# Side-chain edits in a nanobody against a bivalve death domain protein

Target, a death domain-containing protein from Pteriomorphia (possibly a single domain of it): MGKKSPQKLDKAQNSASQQSSSTSALKKEAAVLKDTSLAVLSRELGALDKHSGLMLGMYLNVPNTTIVNIANAASDDGYSDVSDRTRIDTTQKILLTWKDSWKDMRPKIKEREKVKELARAVTEMGKSEMASVITEKHGENAELTADAFTGLTS

Starting binder, a 124-residue nanobody: QVQLQESGGGLVQAGGSLRLSCTVSGRTDDNAIFGWFRQAAGKGREFVAAMLGSGKPLYHTDSVKGRFTISKDSAKNTMYLQMNSLKPEDTAVYYCAHFPDVPGNNPRNPNVNWGQGTQVTVSS

Backbone model:
Amino acid sequence: MGKKSPQKLDKAQNSASQQSSSTSALKKEAAVLKDTSLAVLSRELGALDKHSGLMLGMYLNVPNTTIVNIANAASDDGYSDVSDRTRIDTTQKILLTWKDSWKDMRPKIKEREKVKELARAVTEMGKSEMASVITEKHGENAELTADAFTGLTS
Amino acid sequence: QVQLQESGGGLVQAGGSLRLSCTVSGRTDDNAIFGWFRQAAGKGREFVAAMLGSGKPLYHTDSVKGRFTISKDSAKNTMYLQMNSLKPEDTAVYYCAHFPDVPGNNPRNPNVNWGQGTQVTVSS
């Protein structure tokens, strides 16, 4: 990277110090996986249709009984006639459950691998353009924003 | 492991009914999810309905207006989609799918199993 050539402190003596100085919130949690980012994704998916949020949970290996319990709590009639708000809230609960499931994983998984799983699941459910937004924002170390999805939710 | 075979598709007039079957072979568990999906020409696959492997319905996301009903005959390991009041827009290839349940501490990609599909054509 040309702009960082003069900073040779990245190579020899800074490997350990970069790791020790790299405890910022970004390195602890990918920006696209912050609760605020998952809320944006939940809004985009829940506004699309009634099934995408539930499908995402299935493709992310959220336990099926958990998905069912969340959906049943949101609707008395089997999730058949739910508002946009209910779909968004349900999707958010599913995504937060998914993110929380990594806490028990051993060995610990790097944040980039979690982002890869999210993008894969979104791709497999047929939303490749949204998956590309997730990957692009992750490469920028940026949070997801609604404007990044403009034109993909209609 | 799990294999799915759809049947029961065909040509039907608008307003008619069809019952699709999905025969399941292989070992499943009560917390797996079984679903019906459909794909119209030139479109992506669309979710229709789902139930647990135990036979308990999850979503009566019926198709439009409650015209479709999902059910199971556990003795025959067969899942059904009853489709009433069919419309030309219901024309599609219908697939059944199996989403195995996975441990809660392993958020890896599921091993989704798909059937080969059965054509439903609704003439006006």

The site comprised helical target residues, including Met55, Met58, Tyr59 and Asn64, and the loop around target Asn61. The nanobody met it with all three CDR loops and framework residues Phe37 and Phe47. Residues are numbered sequentially along each chain, not by an antibody scheme.

All structures and outcomes were computed, and none was tested experimentally. Each mutant was built on the baseline, the best design up to that point, and compared with it.

## 1. Asp101Thr

Against the target, the Asp101Thr form was predicted to perform worse than the baseline. In CDR3, Asp101 had rested against target Asn64 and hydrogen-bonded to its backbone. The mutant could not be placed reliably on the target, perhaps because threonine's hydroxyl could not stand in for the carboxylate.

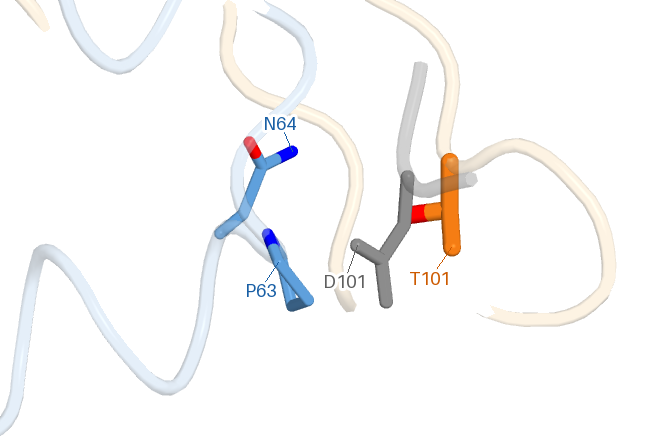
Asp101Thr near target Pro63 and Asn64, with the old side chain in gray, the new one in orange and target residues in blue. Dashes in these pictures mark polar contacts in a single prediction; the discussion ignores those that don't recur across predictions.

## 2. Asp101Ser

Asp101Ser appeared highly detrimental to predicted binding, and again no dependable binding mode emerged. Serine lacks threonine's branch, so crowding was an unlikely common cause. Both replacements more probably lacked the reach and charge with which aspartate engaged the backbone of target Asn64.

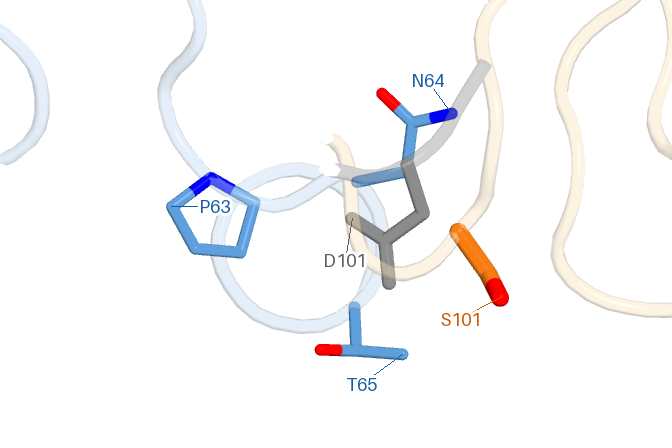
Asp101Ser beside target Pro63, Asn64 and Thr65.

## 3. Asn109Arg

Once Asn109Arg was introduced, the modelled interaction persisted essentially unaltered. Asn109 in CDR3 had made a backbone hydrogen bond to target Asn61, whereas arginine only grazed target Asn61 and Glu117, forming no salt bridge. Binder Leu52 gained contact with target Val68, which may have offset the loss. The edit was not kept.

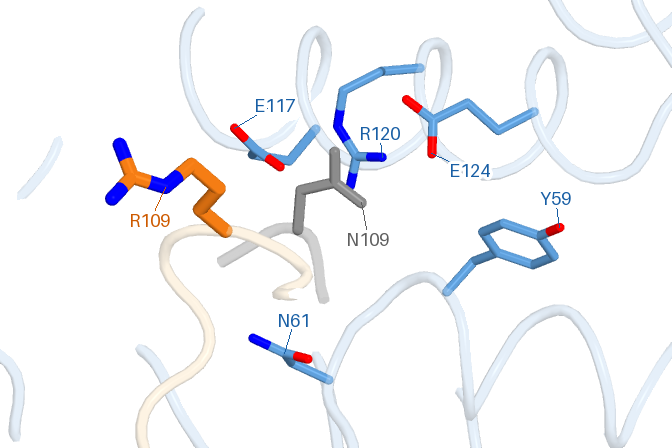
Asn109Arg with target Tyr59, Asn61, Glu117, Arg120 and Glu124.

## 4. Pro100Val and Asn105Thr

The form carrying Pro100Val and Asn105Thr performed worse than the baseline in the prediction. These CDR3 positions had lightly touched target Asn64 and Ser101, respectively, and neither replacement held a contact. The nanobody moved, bringing its Leu52 against target Val68 and its Lys56 into a hydrogen bond with target Asn72, but its Asn31 lost hold of target Asn64 and Thr65. Removing the proline may have loosened the loop, although the two edits were not separated.

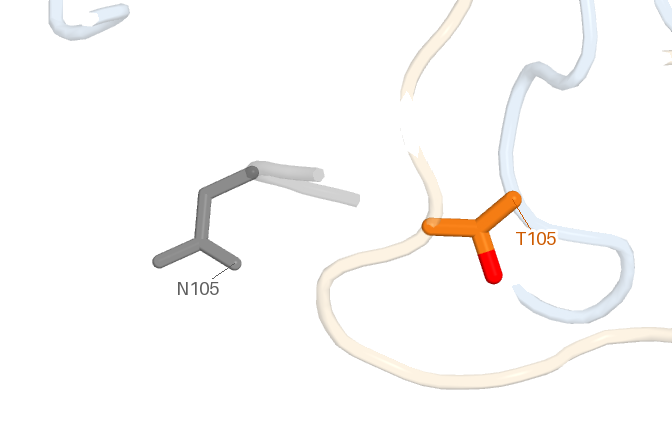
Asn105Thr, with the old binder superposed on the new pose and no target residue near enough to draw.

## 5. Asn105Gly

Asn105Gly appeared inconsequential for predicted binding and was not retained. A marginal contact with target Ser101 gave way to equally marginal ones with target Asn61 and Pro63. The asparagine side chain therefore seemed to have contributed little.

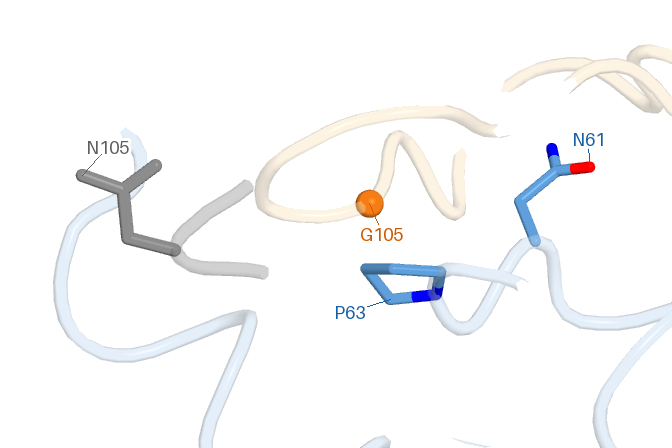
Asn105Gly near target Asn61 and Pro63, with the old binder superposed on the new pose.

## 6. Phe99Asp

With Phe99Asp, the computed interaction weakened sharply. Phe99 in CDR3 had lain against target Met58 and Tyr59 while its backbone hydrogen-bonded to target Asn64. The mutant had no well-defined position on the target, consistent with the cost of replacing a large nonpolar ring with a small charged group on a hydrophobic patch.

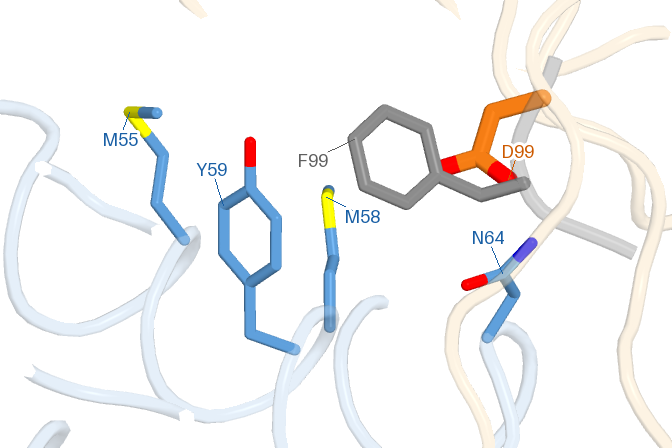
Phe99Asp with target Met55, Met58, Tyr59 and Asn64.

## 7. Asn105Pro and Asn106Pro

The Asn105Pro and Asn106Pro form was predicted to outperform the baseline. Both CDR3 asparagines had only skimmed the target, whereas Pro105 settled against target Met105, and Pro106 against target Ser101 and Trp102. The binder also repositioned, adding contacts from its Phe47 to target Met58 and from its Leu52 to target Val68. Prolines offer nonpolar surface and restrict the backbone, and either property may have helped. Neither edit was tested alone, and both entered the baseline.

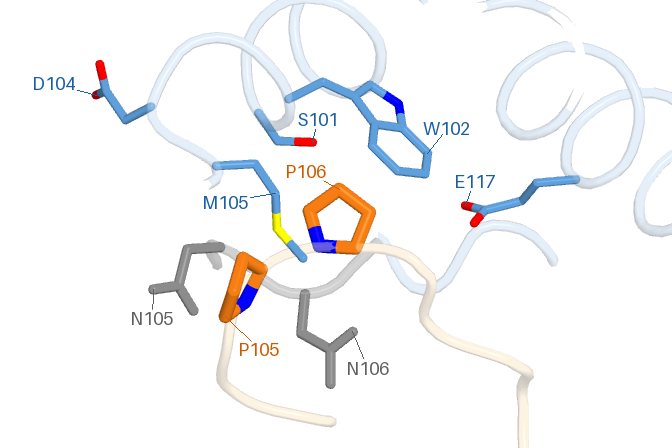
Asn105Pro and Asn106Pro with target Ser101, Trp102, Asp104, Met105 and Glu117.

## 8. Leu58Arg

Leu58Arg appeared detrimental to modelled binding. Leu58 in CDR2 had made a hydrophobic contact with target Val68, but arginine found no lasting partner, and binder Phe47 parted from target Met58. A long, charged side chain was probably a poor match for the small nonpolar valine.

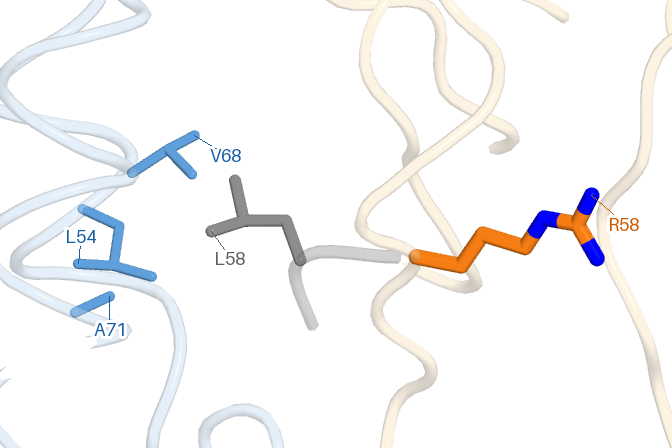
Leu58Arg with target Leu54, Val68 and Ala71.

## 9. Ala32Asn

After Ala32Asn, the predicted interaction weakened greatly. In CDR1, alanine and asparagine alike made only glancing contact with target Asn64. Binder Asp101 gained contact with target Pro63, while binder Phe47 lost target Met58. These small changes did not explain so large a decline.

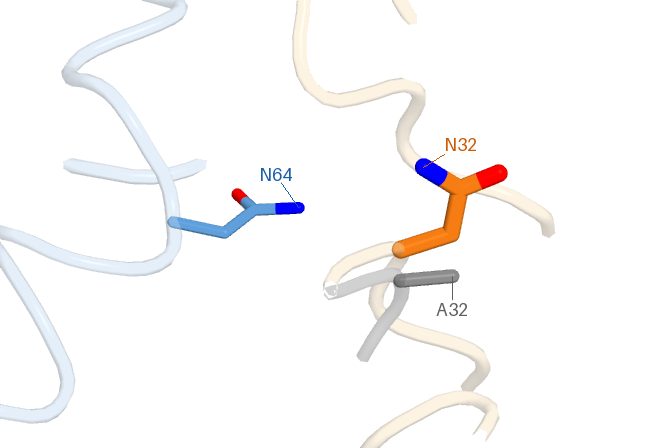
Ala32Asn beside target Asn64.

## 10. Pro100Phe and Pro107Tyr

The form with Pro100Phe and Pro107Tyr was computed to perform worse than the baseline. Position 100 remained peripheral, but Pro107 had sat against target Trp102 and Glu117, and tyrosine merely brushed target Glu117 and Arg120. In a new orientation, binder Phe47, Leu58 and Val112 lost hydrophobic contacts, and binder Lys65 approached the like-charged target Lys50, although binder Asp101 reached target Pro63. The prolines may have maintained a useful loop shape, but the decline could not be assigned to either edit.

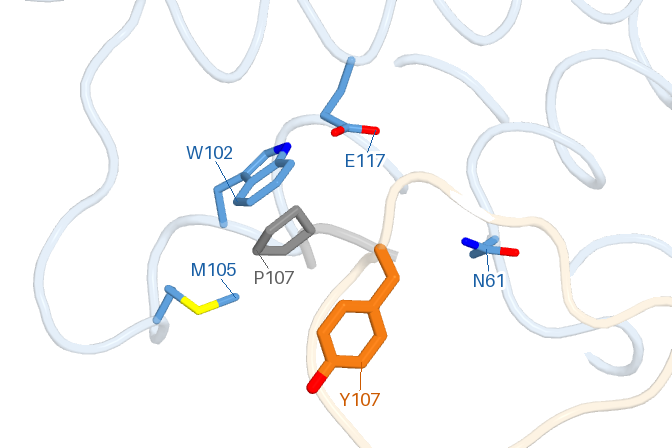
Pro107Tyr with target Asn61, Trp102, Met105 and Glu117.

## 11. Phe99Tyr

Phe99Tyr appeared severely detrimental to predicted binding. The edit added only a hydroxyl to the ring that had met target Met58 and Tyr59, yet the mutant could not be positioned with confidence. An aromatic ring alone was insufficient, possibly because this patch had neither room nor a partner for a polar tip.

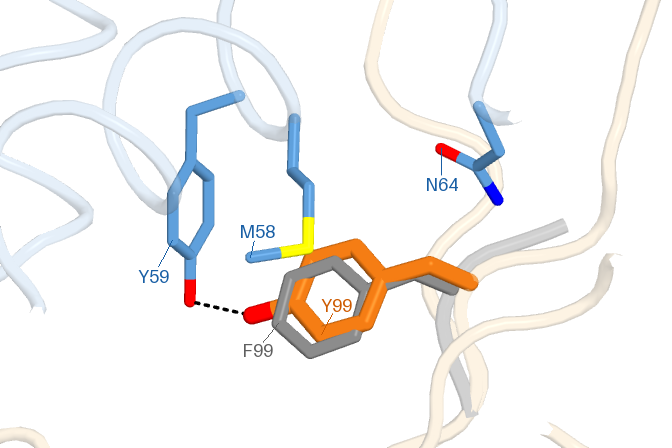
Phe99Tyr with target Met58, Tyr59 and Asn64.

## 12. Leu58Tyr and Asp101Thr

Once Leu58Tyr and Asp101Thr were introduced, the modelled interaction weakened substantially. Tyrosine did not maintain leucine's contact with target Val68, and binder Phe47 left target Met58. Threonine lost aspartate's hydrogen bond to the target Asn64 backbone and only skirted target Asn61 and Asn64. Asp101Thr had already been unfavorable alone on the earlier baseline, so the tyrosine's share was uncertain.

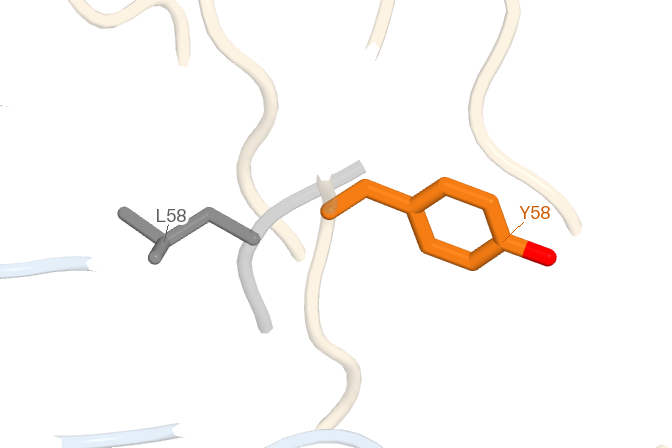
Leu58Tyr, with the old binder superposed on the new pose and no target residue within drawing range.

## 13. Phe99Ile

The Phe99Ile form was predicted to perform far worse than the baseline. Isoleucine preserved the contact with target Met58 and the backbone hydrogen bond to target Asn64, but did not reach target Tyr59. Together with the aspartate and tyrosine results, this suggested a need for a nonpolar side chain of phenylalanine's size and flat shape.

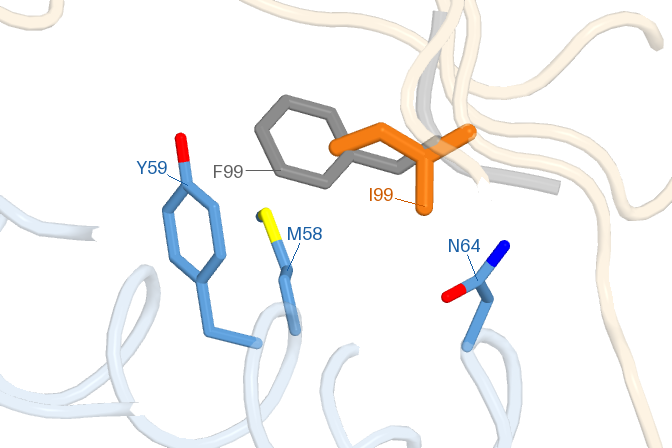
Phe99Ile with target Met58, Tyr59 and Asn64.

## 14. Ile33Asn

Ile33Asn appeared very damaging to computed binding. Ile33 in CDR1 had pressed against target Met58 and Asn64, on the patch shared with binder Phe99, and the mutant yielded no trustworthy arrangement of the complex. Asparagine is similar in size but polar, so the loss of hydrophobic surface against the methionine was a likely cause.

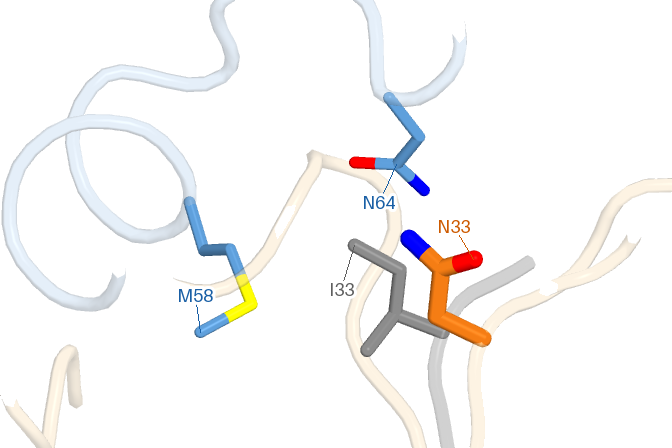
Ile33Asn near target Met58 and Asn64, with the mutant superposed on the earlier design's pose.

## 15. Asn31Tyr and Phe99Thr

With Asn31Tyr and Phe99Thr, the predicted interaction weakened drastically, and the binder's placement became uncertain. Asn31 in CDR1 had contacted target Thr65 and, like Phe99, made a backbone hydrogen bond to target Asn64. Losing the ring against target Met58 and Tyr59 could have been enough, given the earlier Phe99 edits, so little could be concluded about position 31.

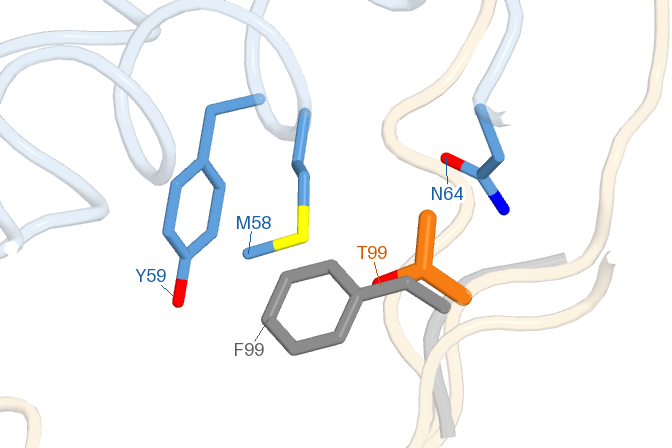
Phe99Thr with target Met58, Tyr59 and Asn64.

## 16. Gly104Trp

Against the target, the Gly104Trp form performed better than the baseline in the model and was carried forward. Gly104 in CDR3 had held no stable contact. Tryptophan spread across target Pro63, Thr97, Asp100 and Ser101 and hydrogen-bonded to target Asp104. Its broad ring and NH donor plausibly suited this partly polar surface.

As the binder resettled, its Val102 reached target Pro63 and its Pro107 backbone bonded to target Asn61. These gains apparently outweighed the loss of contacts from binder Phe47 to target Met58 and from binder Pro106 and Pro107 to target Trp102.

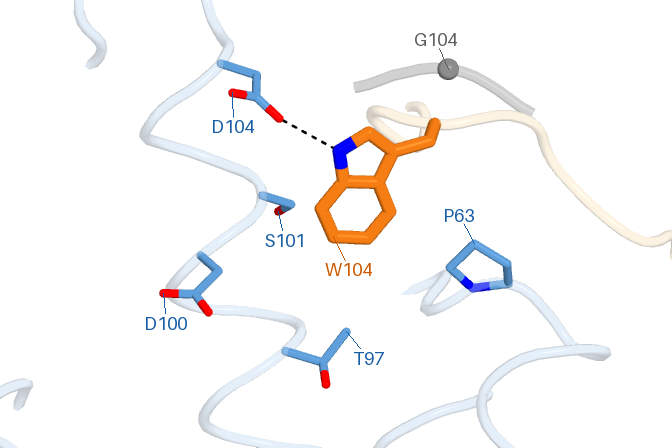
Gly104Trp with target Pro63, Thr97, Asp100, Ser101 and Asp104.

## 17. Phe99Leu and Pro110Arg

Phe99Leu with Pro110Arg appeared detrimental to predicted binding. Like isoleucine, leucine kept target Met58 and Asn64 but lost target Tyr59. Pro110 in CDR3 had leaned on target Arg120, whereas arginine hydrogen-bonded to target Asn61 and Asn64 and to the backbone of target Met58 and Val62. A backbone bond to target Asn61 also passed from binder Asn109 to Arg108. The new polar contacts may have failed to compensate for the missing ring, but the arginine's own effect was not isolated.

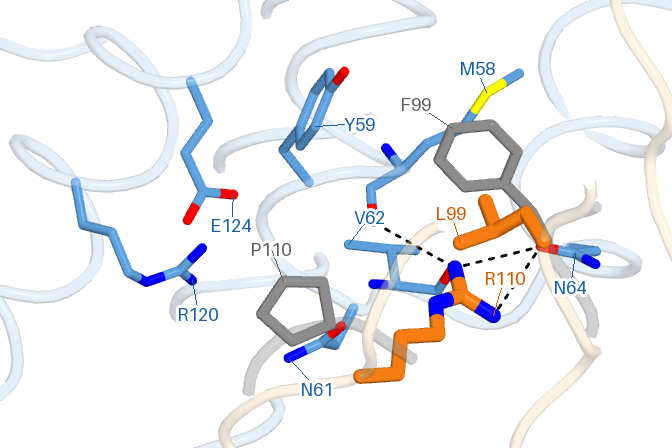
Phe99Leu and Pro110Arg with target Met58, Tyr59, Asn61, Val62, Asn64, Arg120 and Glu124.

## 18. Tyr59Arg and Asn111Glu

Once Tyr59Arg and Asn111Glu were introduced, the computed interaction weakened. Binder Tyr59 in CDR2 had covered target His51 and Leu54, but arginine lay against target Asn72 instead. In CDR3, glutamate lost the faint contact Asn111 had made with target Asn61. Binder Pro110 moved from target Arg120 to target Tyr59, binder Asn109 bonded to that arginine, and binder Asp101 no longer rested against target Asn64. Lost aromatic coverage was a plausible cause, though the edits were tested only together.

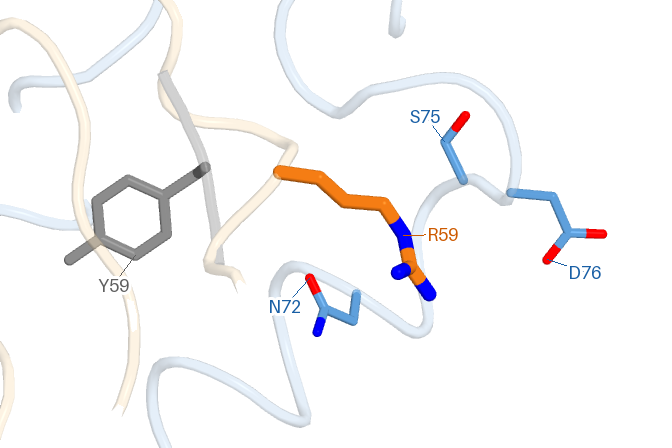
Tyr59Arg near target Asn72, Ser75 and Asp76, with the old binder superposed on the new pose.

## The best design and the target's preferences

The best design combined Gly104Trp, Asn105Pro and Asn106Pro. It was predicted to bind far better than the starting nanobody, with moderate confidence in the modelled interface.

Its sequence: QVQLQESGGGLVQAGGSLRLSCTVSGRTDDNAIFGWFRQAAGKGREFVAAMLGSGKPLYHTDSVKGRFTISKDSAKNTMYLQMNSLKPEDTAVYYCAHFPDVPWPPPRNPNVNWGQGTQVTVSS

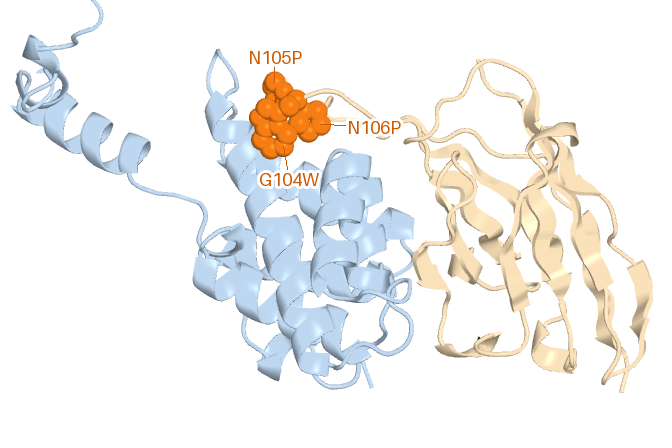
The final complex, with the target in pale blue, the binder in pale orange and side chains that differ from the start as orange spheres.

The predictions favored a hydrophobic core ringed by hydrogen bonds. Binder position 99 called for phenylalanine against target Met58 and Tyr59, position 33 for a nonpolar side chain such as isoleucine, and position 101 for aspartate bonded to the target Asn64 backbone. The backbones of binder Asn31, Phe99 and Pro100 also engaged target Asn64. Framework Phe37 and Phe47 covered target Met55 but were never varied, and the evidence for keeping binder Tyr59 on target His51 and Leu54 came only from a paired edit.

The room for improvement lay in CDR3 positions that had made little contact. There the models favored tryptophan at 104, reaching from target Pro63 to Asp104, and the proline pair at 105 and 106.

The predictions disfavored smaller or more polar replacements for binder Phe99, short hydroxyl side chains at 101, asparagine at 32 or 33, and arginine at 58. Every mutant that removed a proline at 100, 107 or 110 also declined, though always with a second edit present. Overall, they favored covering new target surface while leaving the core around target Met58, Tyr59 and Asn64 intact.